Interviewer: The target is a CheW-like domain-containing protein from unclassified Gemmatimonadota.

Its sequence: MTRAYLIVEGSGALFALSQDAVREIVPARHFTRLPGAPAAVRGLLNVRGTLVPVLDLGAWFGHGRAGGGEGSVVIGVTEGRALGLLVDDVHEVSEFADRDFVPPGAEVTDTAVMGLGHFGDRIVLAVDLQELARQTLA

The starting minibinder: SRKLTKEEKEEFMDEEFEAYNGAAVDLVVSGLEKGYSLEEIKKAVAEVEDDPDYIEIFFEKVKKKQ

The predicted pose of the binder on its target:
Amino acid sequence: MTRAYLIVEGSGALFALSQDAVREIVPARHFTRLPGAPAAVRGLLNVRGTLVPVLDLGAWFGHGRAGGGEGSVVIGVTEGRALGLLVDDVHEVSEFADRDFVPPGAEVTDTAVMGLGHFGDRIVLAVDLQELARQTLA
Amino acid sequence: SRKLTKEEKEEFMDEEFEAYNGAAVDLVVSGLEKGYSLEEIKKAVAEVEDDPDYIEIFFEKVKKKQ
Repeated sequence: MTRAYLIVEGSGALFALSQDAVREIVPARHFTRLPGAPAAVRGLLNVRGTLVPVLDLGAWFGHGRAGGGEGSVVIGVTEGRALGLLVDDVHEVSEFADRDFVPPGAEVTDTAVMGLGHFGDRIVLAVDLQELARQTLA
Repeated sequence: SRKLTKEEKEEFMDEEFEAYNGAAVDLVVSGLEKGYSLEEIKKAVAEVEDDPDYIEIFFEKVKKKQ
């Protein structure tokens, strides 16, 4: 069985996001820094009158801050809650079977990592958006 | 399709607000619980949202979750 994943790039790393969780993609624009938020949370974005927190996806996974200026925010909705993911580039929708992802090694402790796959010659990290939102908003 | 009661409308709007705004509300509550300034948080929100009715409702939800 295959599922569709949106392939995105943050700080040189590739991530696979379940297309079912992706609501929309908007340009990365003005964020306001929110005191007390985790370091990878870049701030709040106004999406048609609603406030959505924006997580720097590459930074969250230790790849450094997203590049300046021309990124995108992928709005994901999980358990009825919206979270924005700041990325440098949105590549395409690709289909993966479950067997295309290998389990993360025992050294990977972040339960938001569902597995590792390939996009061409590059490694892609499959991310559980529900668990990522839970970790970000805890 | 039937006409919604007043109570059903209010409950629907509360659920819709939580669905789209609950994450931002939770982050503000977390910051307040860590001792960060409400004044600075309100200033940050005002930088991206200028609807005073929305801001009032947003911070009412923050207060309910504290």

All structures and binding effects here are predictions, not measurements, and may be mistaken.

What happens when the binder takes the swaps Glu47Lys and Phe58Leu?

Designer: The pair underperforms in silico, so the starting design remains the template, the best so far. Glu47, in helix 3, hydrogen-bonds to the target's Thr32, and Phe58, in helix 4, rests against its Leu51. Lysine cannot accept that bond, and the smaller leucine hardly reaches Leu51. The binder's Tyr54 also loses hold of Leu51. Either swap could be responsible.

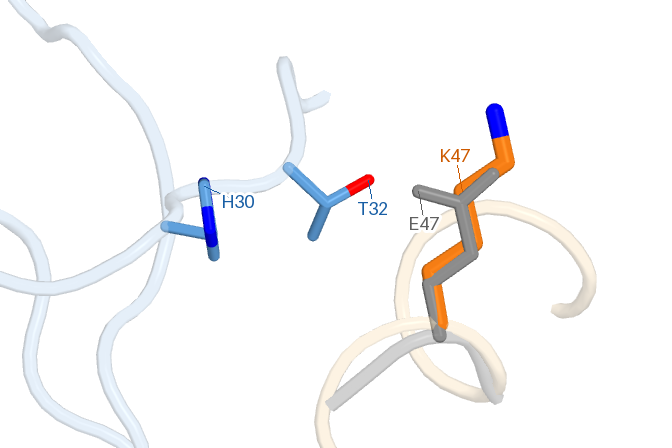
Glu47Lys beside the target's His30 and Thr32, with the old side chain gray, the new one orange and target residues blue. Only one of the repeated predictions is pictured each time, with dashes for its possible hydrogen bonds; only those that persist from model to model count as bonds in the text.

Interviewer: What about Tyr20Gln, in helix 2?

Designer: It comes out about level in the prediction, and the template stays. Tyrosine lies against the target's Arg23 and Thr50, while glutamine keeps only Thr50. The ring's contact with Arg23 seems to add little in this design.

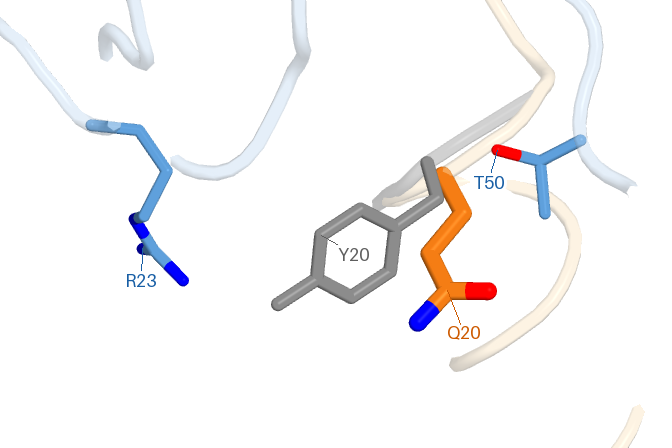
Tyr20Gln with the target's Arg23 and Thr50.

Interviewer: And Ser30Val, Ala44Gly and Val45Ala together?

Designer: They fall far behind in the prediction, with no reliable placement on the target. Ser30 only grazes the target's Ala138, and Val45 its Leu44 and Leu51, while Ala44 bonds through its backbone to Thr32. A flexible glycine next to a shrunken side chain might loosen helix 3, but no swap is tested alone.

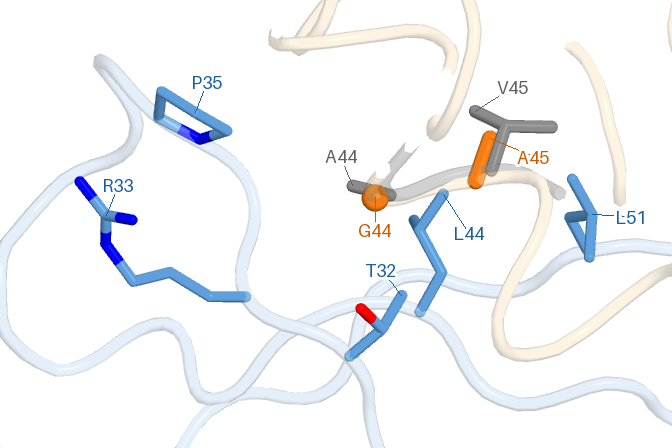
Ala44Gly and Val45Ala near the target's Thr32, Arg33, Pro35, Leu44 and Leu51.

Interviewer: What does Ala23Ser do?

Designer: It outperforms in silico and becomes the template. Alanine, in helix 2, sits against the target's Pro53 and Leu137. Serine keeps both contacts and adds a hydrogen bond to the backbone of Ala82, plausibly because it supplies a hydroxyl with little extra bulk. The binder's Phe17 also settles against the target's Arg48 and Thr50, though Tyr54 lets go of Leu51.

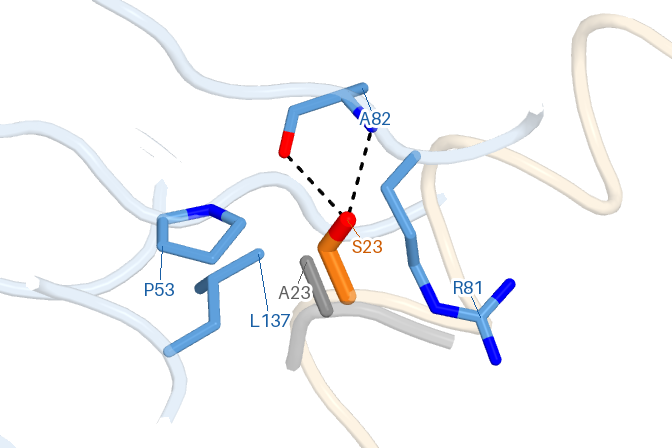
Ala23Ser among the target's Pro53, Arg81, Ala82 and Leu137.

Interviewer: How does Phe58Ala fare?

Designer: It underperforms badly in silico, leaving the binding arrangement uncertain. A methyl group cannot cover the target's Leu51 as the ring does. The ring may also help hold the binder's helices together.

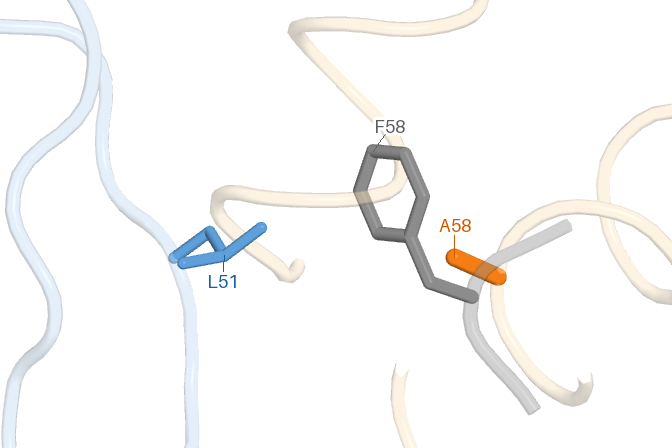
Phe58Ala, laid onto the earlier design's pose, by the target's Leu51.

Interviewer: Next come Glu16Asn and Ile41Leu.

Designer: These come out behind in the prediction and are dropped. Glu16, in a loop, forms a salt bridge with the target's Arg23, whereas neutral asparagine leans on Thr50. In helix 3, Ile41 meets the target's Leu34 and Pro35, but leucine keeps only Pro35. The binder's Ala44 also loses its backbone bond to Thr32. Lost charge pairing or altered shape could each matter.

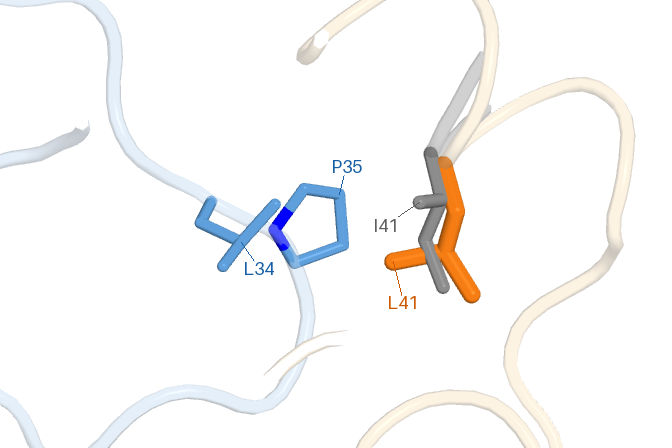
Ile41Leu against the target's Leu34 and Pro35.

Interviewer: What of Glu10Arg, Phe12Arg and Ala19Pro?

Designer: The trio comes out ahead in the prediction, and all are carried forward. Positions 10 and 12, in helix 1, have no lasting target contact before or after. Ala19 touches the target's Gly80, while proline extends to Val77 and Arg81 and gains a backbone hydrogen bond with Ala82. The binder's Glu18 also pairs with Arg81. Proline often suits the start of a helix, as here in helix 2, so it is a likely contributor, though not isolated.

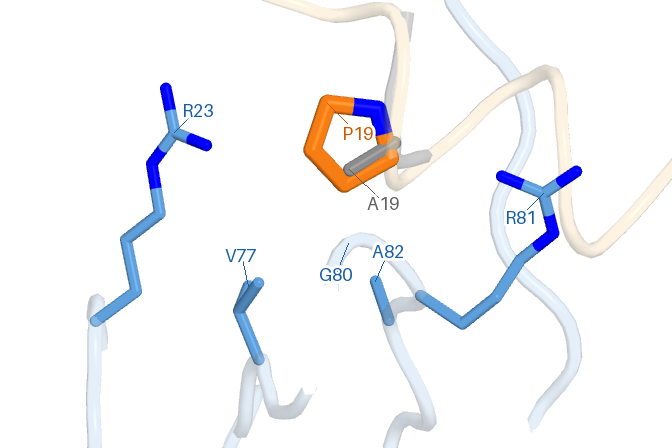
Ala19Pro with the target's Val77, Gly80, Arg81 and Ala82.

Interviewer: Now Arg12Asp, Ala24Gln and Glu47Asn?

Designer: They underperform by a wide margin in silico, and no dependable complex emerges. Arg12 has no steady partner to lose. Ala24, in helix 2, nestles against the target's Leu51 and Pro53, where glutamine may be too large and polar. Asparagine at 47 may be too short for Thr32. The effects cannot be separated.

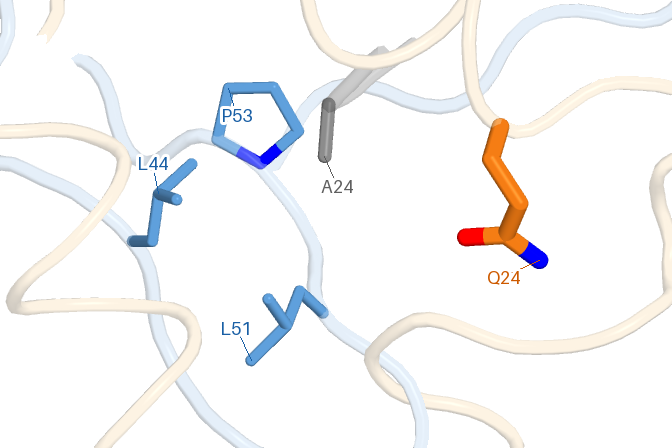
Ala24Gln, laid onto the earlier design's pose, near the target's Leu44, Leu51 and Pro53.

Interviewer: How about Glu16Lys, Glu47Asp and Glu49Asn?

Designer: This set comes out behind in the prediction. Position 16 only brushes the target's Arg23 either way. The shorter Asp47 bonds to the target's His30 instead of Thr32, and Asn49, in the loop after helix 3, loses glutamate's bond to Asn46. The binder's Glu18 and Pro19 also lose their bonds to Arg81 and Ala82, so the cost may be spread across the interface.

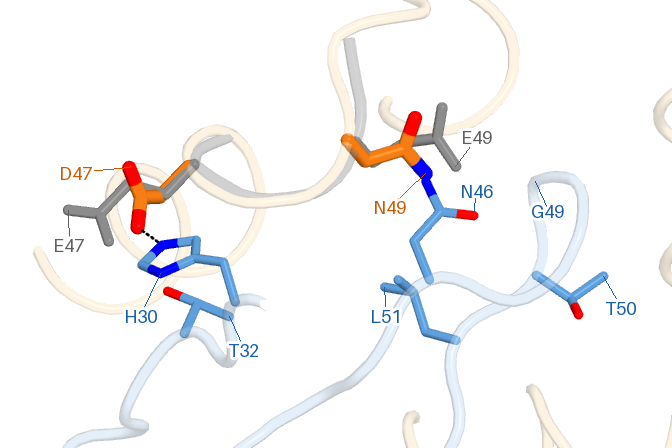
Glu49Asn and Glu47Asp with the target's His30, Thr32, Asn46 and Gly49.

Interviewer: And Phe58Gln?

Designer: It lands far behind in the prediction, without a trustworthy fit. Glutamine is longer than alanine, but its polar amide is a poor partner for the target's Leu51. Together, the variants suggest a need for a large hydrophobic side chain.

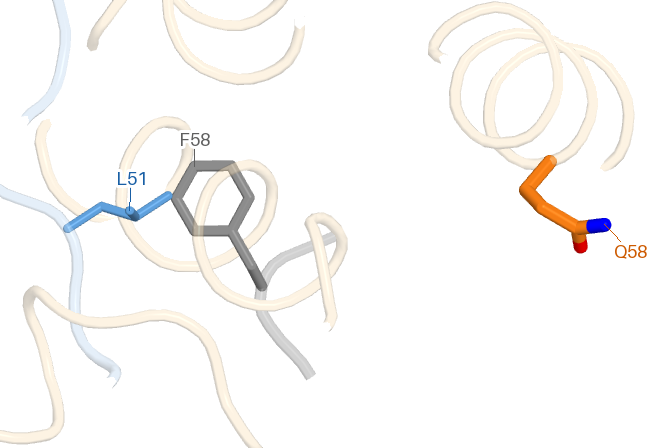
Phe58Gln, laid onto the earlier design's pose, beside the target's Leu51.

Interviewer: What does Glu47Trp bring?

Designer: It underperforms severely in silico, and the binder finds no convincing position. Tryptophan replaces the carboxylate that bonds to the target's Thr32 with a bulky ring. Both the missing acceptor and the size could hurt.

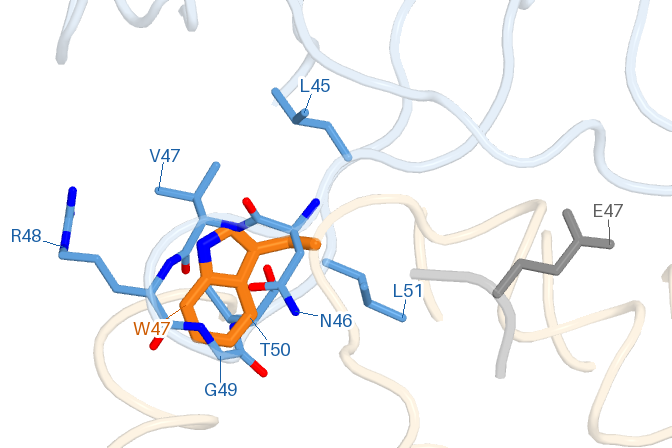
Glu47Trp, laid onto the earlier design's pose, with the target's stretch from Leu45 to Leu51.

Interviewer: And Ala24Arg?

Designer: That comes out far behind in the prediction, with the docking unresolved. Alanine fits closely against the target's Leu51 and Pro53, a nonpolar spot that probably has no room for a long, charged side chain. The earlier glutamine result fits that reading.

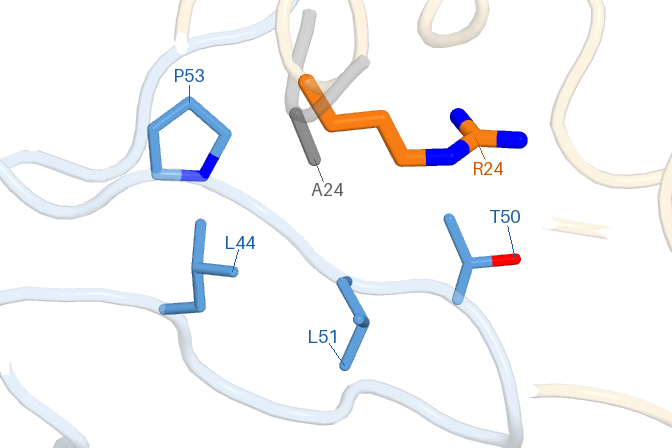
Ala24Arg near the target's Leu44, Thr50, Leu51 and Pro53.

Interviewer: What follows from Glu18Gly, Ala44Lys and Glu49Gln?

Designer: They roughly tie with the template in silico and are not adopted. Gly18 gives up the salt bridge to the target's Arg81, and neighbouring Pro19 loses its bond with Ala82. Lys44 trades Thr32 for contact with Arg33 and Pro35. Gln49 keeps the bond to the target's Asn46 and adds one to the backbone of Gly49. Gains and losses may cancel.

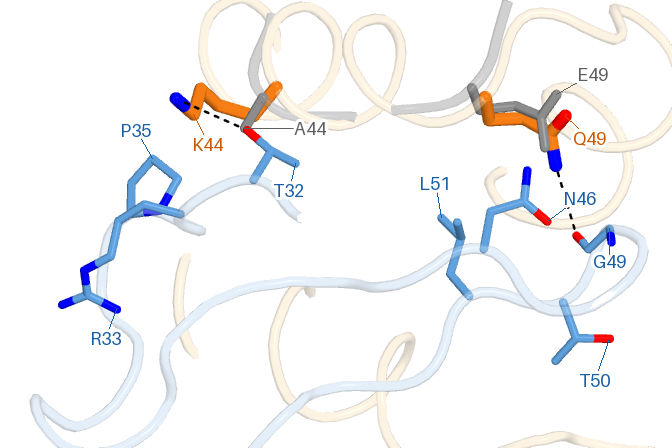
Ala44Lys and Glu49Gln with the target's Thr32, Arg33, Pro35, Asn46 and Gly49.

Interviewer: What about Glu40Leu with Glu47Leu?

Designer: The pair underperforms heavily in silico, giving no credible bound structure. Glu40, in helix 3, only skims the target's Pro35, but Glu47 bonds to Thr32, which leucine's side chain cannot do. That loss is the likelier cause, although Leu40 may contribute.

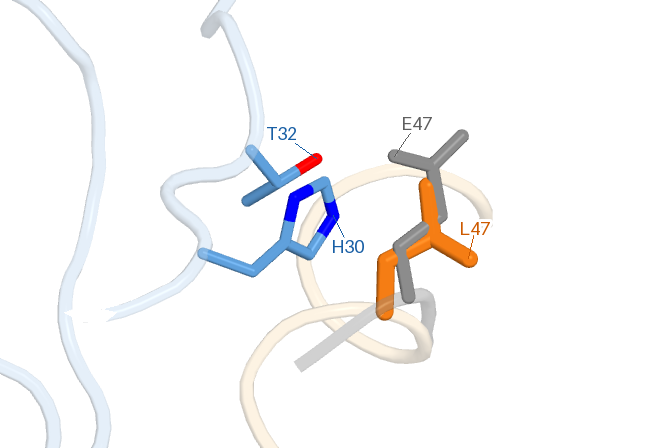
Glu47Leu, laid onto the earlier design's pose, by the target's His30 and Thr32.

Interviewer: And Ala44Lys with Glu49Gln, leaving Glu18 in place?

Designer: They come out ahead in the prediction and join the template. Lys44 keeps the backbone bond to the target's Thr32 and lies along Arg33. Gln49 exchanges Asn46 for the backbone of the target's Gly49; unlike glutamate, its amide can donate a hydrogen bond. Only Glu18Gly separates this from the earlier tie, so glycine there is costly, perhaps through the lost salt bridge or a floppier helix.

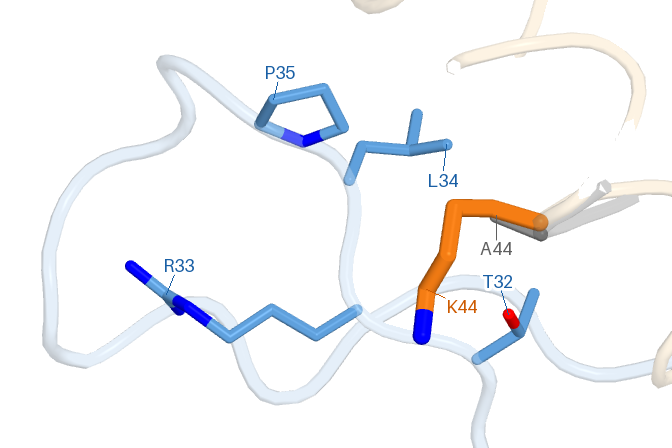
Ala44Lys beside the target's Thr32, Arg33, Leu34 and Pro35.

Interviewer: What if the binder takes Ser23Ala and Lys44Ala?

Designer: The prediction is about even, so the template stands. Ala23 loses the bond to the target's Ala82 but picks up Leu137. Ala44 loses the Thr32 bond and scarcely meets Arg33, while the binder's Val28 regains the target's Leu34. Nonpolar contacts may compensate, and neither serine nor lysine looks indispensable here.

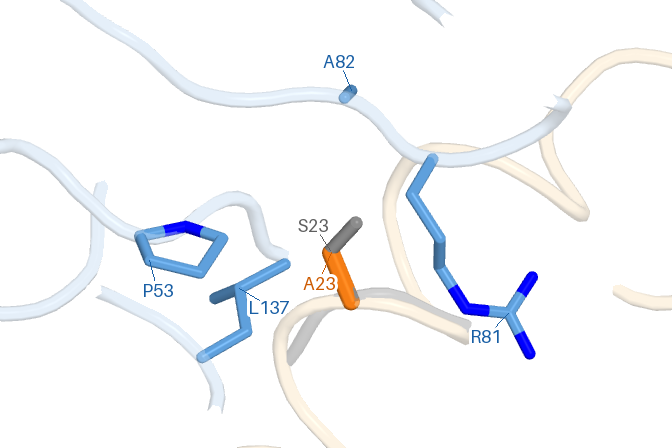
Ser23Ala among the target's Pro53, Arg81, Ala82 and Leu137.

Interviewer: How do Tyr36Met and Lys44Phe compare?

Designer: They underperform in silico. Tyr36, in the loop before helix 3, covers the target's Pro35 and Gly36, while methionine keeps only Gly36. Phe44 reaches Arg33 and Pro35 but lacks the backbone bond to Thr32. The binder's Ile41 loses Pro35, and its Lys34 loses a bond to Gly36, suggesting a disturbed grip on this target loop.

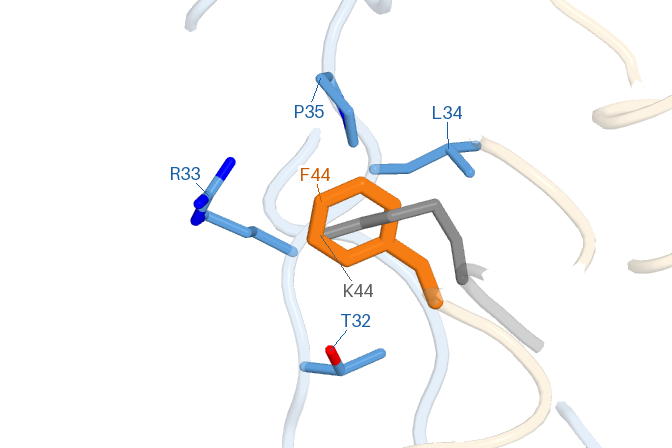
Lys44Phe with the target's Thr32, Arg33, Leu34 and Pro35.

Interviewer: And Tyr20Leu, Tyr36Asn and Tyr54Phe?

Designer: They come out far behind in the prediction. In this template, Tyr20 lies among the target's Arg23, Val47, Val52, Ile75 and Ala82 and hydrogen-bonds to Glu24. Leucine keeps much of the nonpolar contact but not that bond. Asn36 loses the target's Gly36, while Phe54 still touches its Gly49. Tyr20 may matter more now than when glutamine was tolerated, but this step cannot show that.

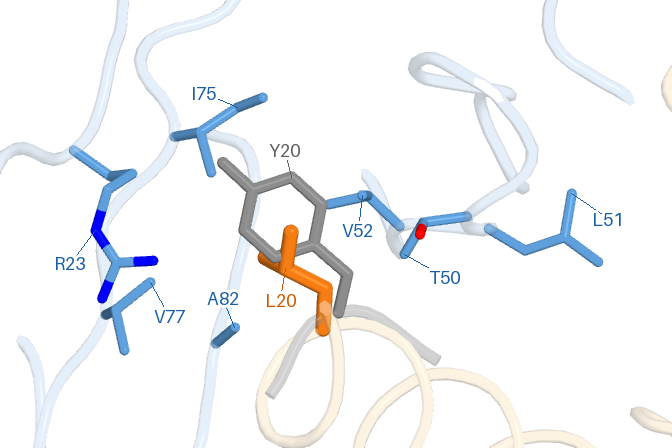
Tyr20Leu with the target's Arg23, Thr50, Val52, Ile75 and Ala82.

Interviewer: What does Ser23Thr do?

Designer: It underperforms sharply in silico. Threonine keeps the target's Pro53 and the bond to Ala82, and even adds Leu137, so its own contacts do not explain the drop. Elsewhere, the binder's Arg12, Pro19 and Tyr20 lose hydrogen bonds to Arg48, Ala82 and Glu24, respectively. The extra methyl may nudge helix 2 out of place.

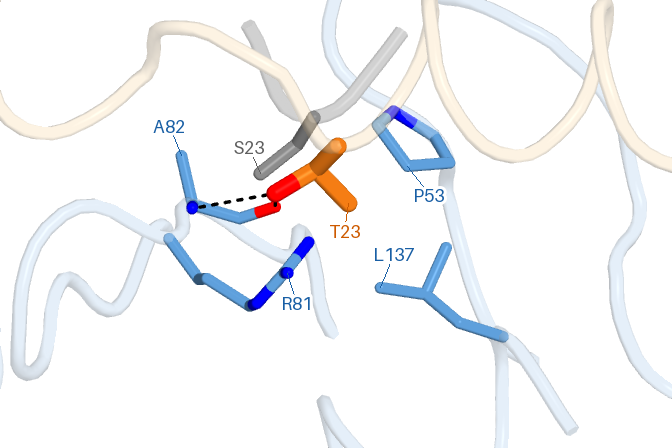
Ser23Thr among the target's Pro53, Arg81, Ala82 and Leu137.

Interviewer: Which design is best overall?

Designer: The one carrying Glu10Arg, Phe12Arg, Ala19Pro, Ala23Ser, Ala44Lys and Glu49Gln. It comes out far ahead of the start in the prediction, with a confidently modelled interface.

Its sequence: SRKLTKEEKRERMDEEFEPYNGSAVDLVVSGLEKGYSLEEIKKKVAEVQDDPDYIEIFFEKVKKKQ

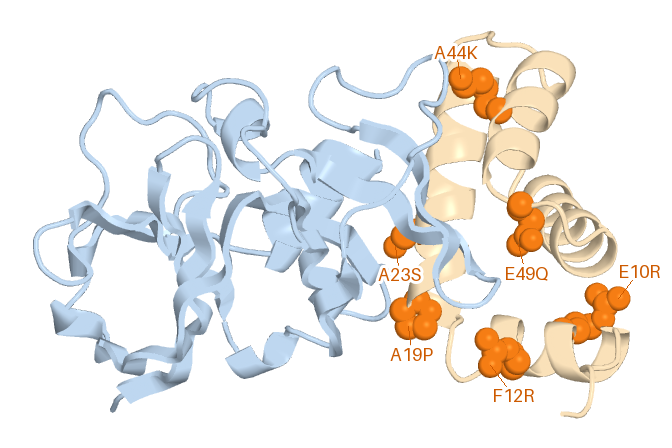
The final complex, with the target pale blue, the binder pale orange and side chains that differ from the start as orange spheres.

Interviewer: So what does this target want from a binder?

Designer: The predictions favor a close fit along helix 2, with serine or alanine at 23 by the target's Pro53 and alanine at 24 against its Leu51. Ahead of them, Glu18 pairs with the target's Arg81, Pro19 meets Val77 and Gly80, and Tyr20 combines nonpolar contact with a bond to Glu24, though the evidence for those last two comes from combined swaps.

They also favor phenylalanine at 58 over the target's Leu51, and glutamate at 47 for its Thr32. Tyr36 and Ile41 appear to suit the target's Pro35 loop. Lys44 and Gln49 help as a pair, though alanine at 44 seems tolerable.

They disfavor threonine at 23, long side chains at 24, small or polar ones at 58, and glycine at 18. Every design that replaces Glu47 also falls behind. Added contacts alone are no guide, since a slightly larger side chain can gain one while the predicted fit worsens elsewhere.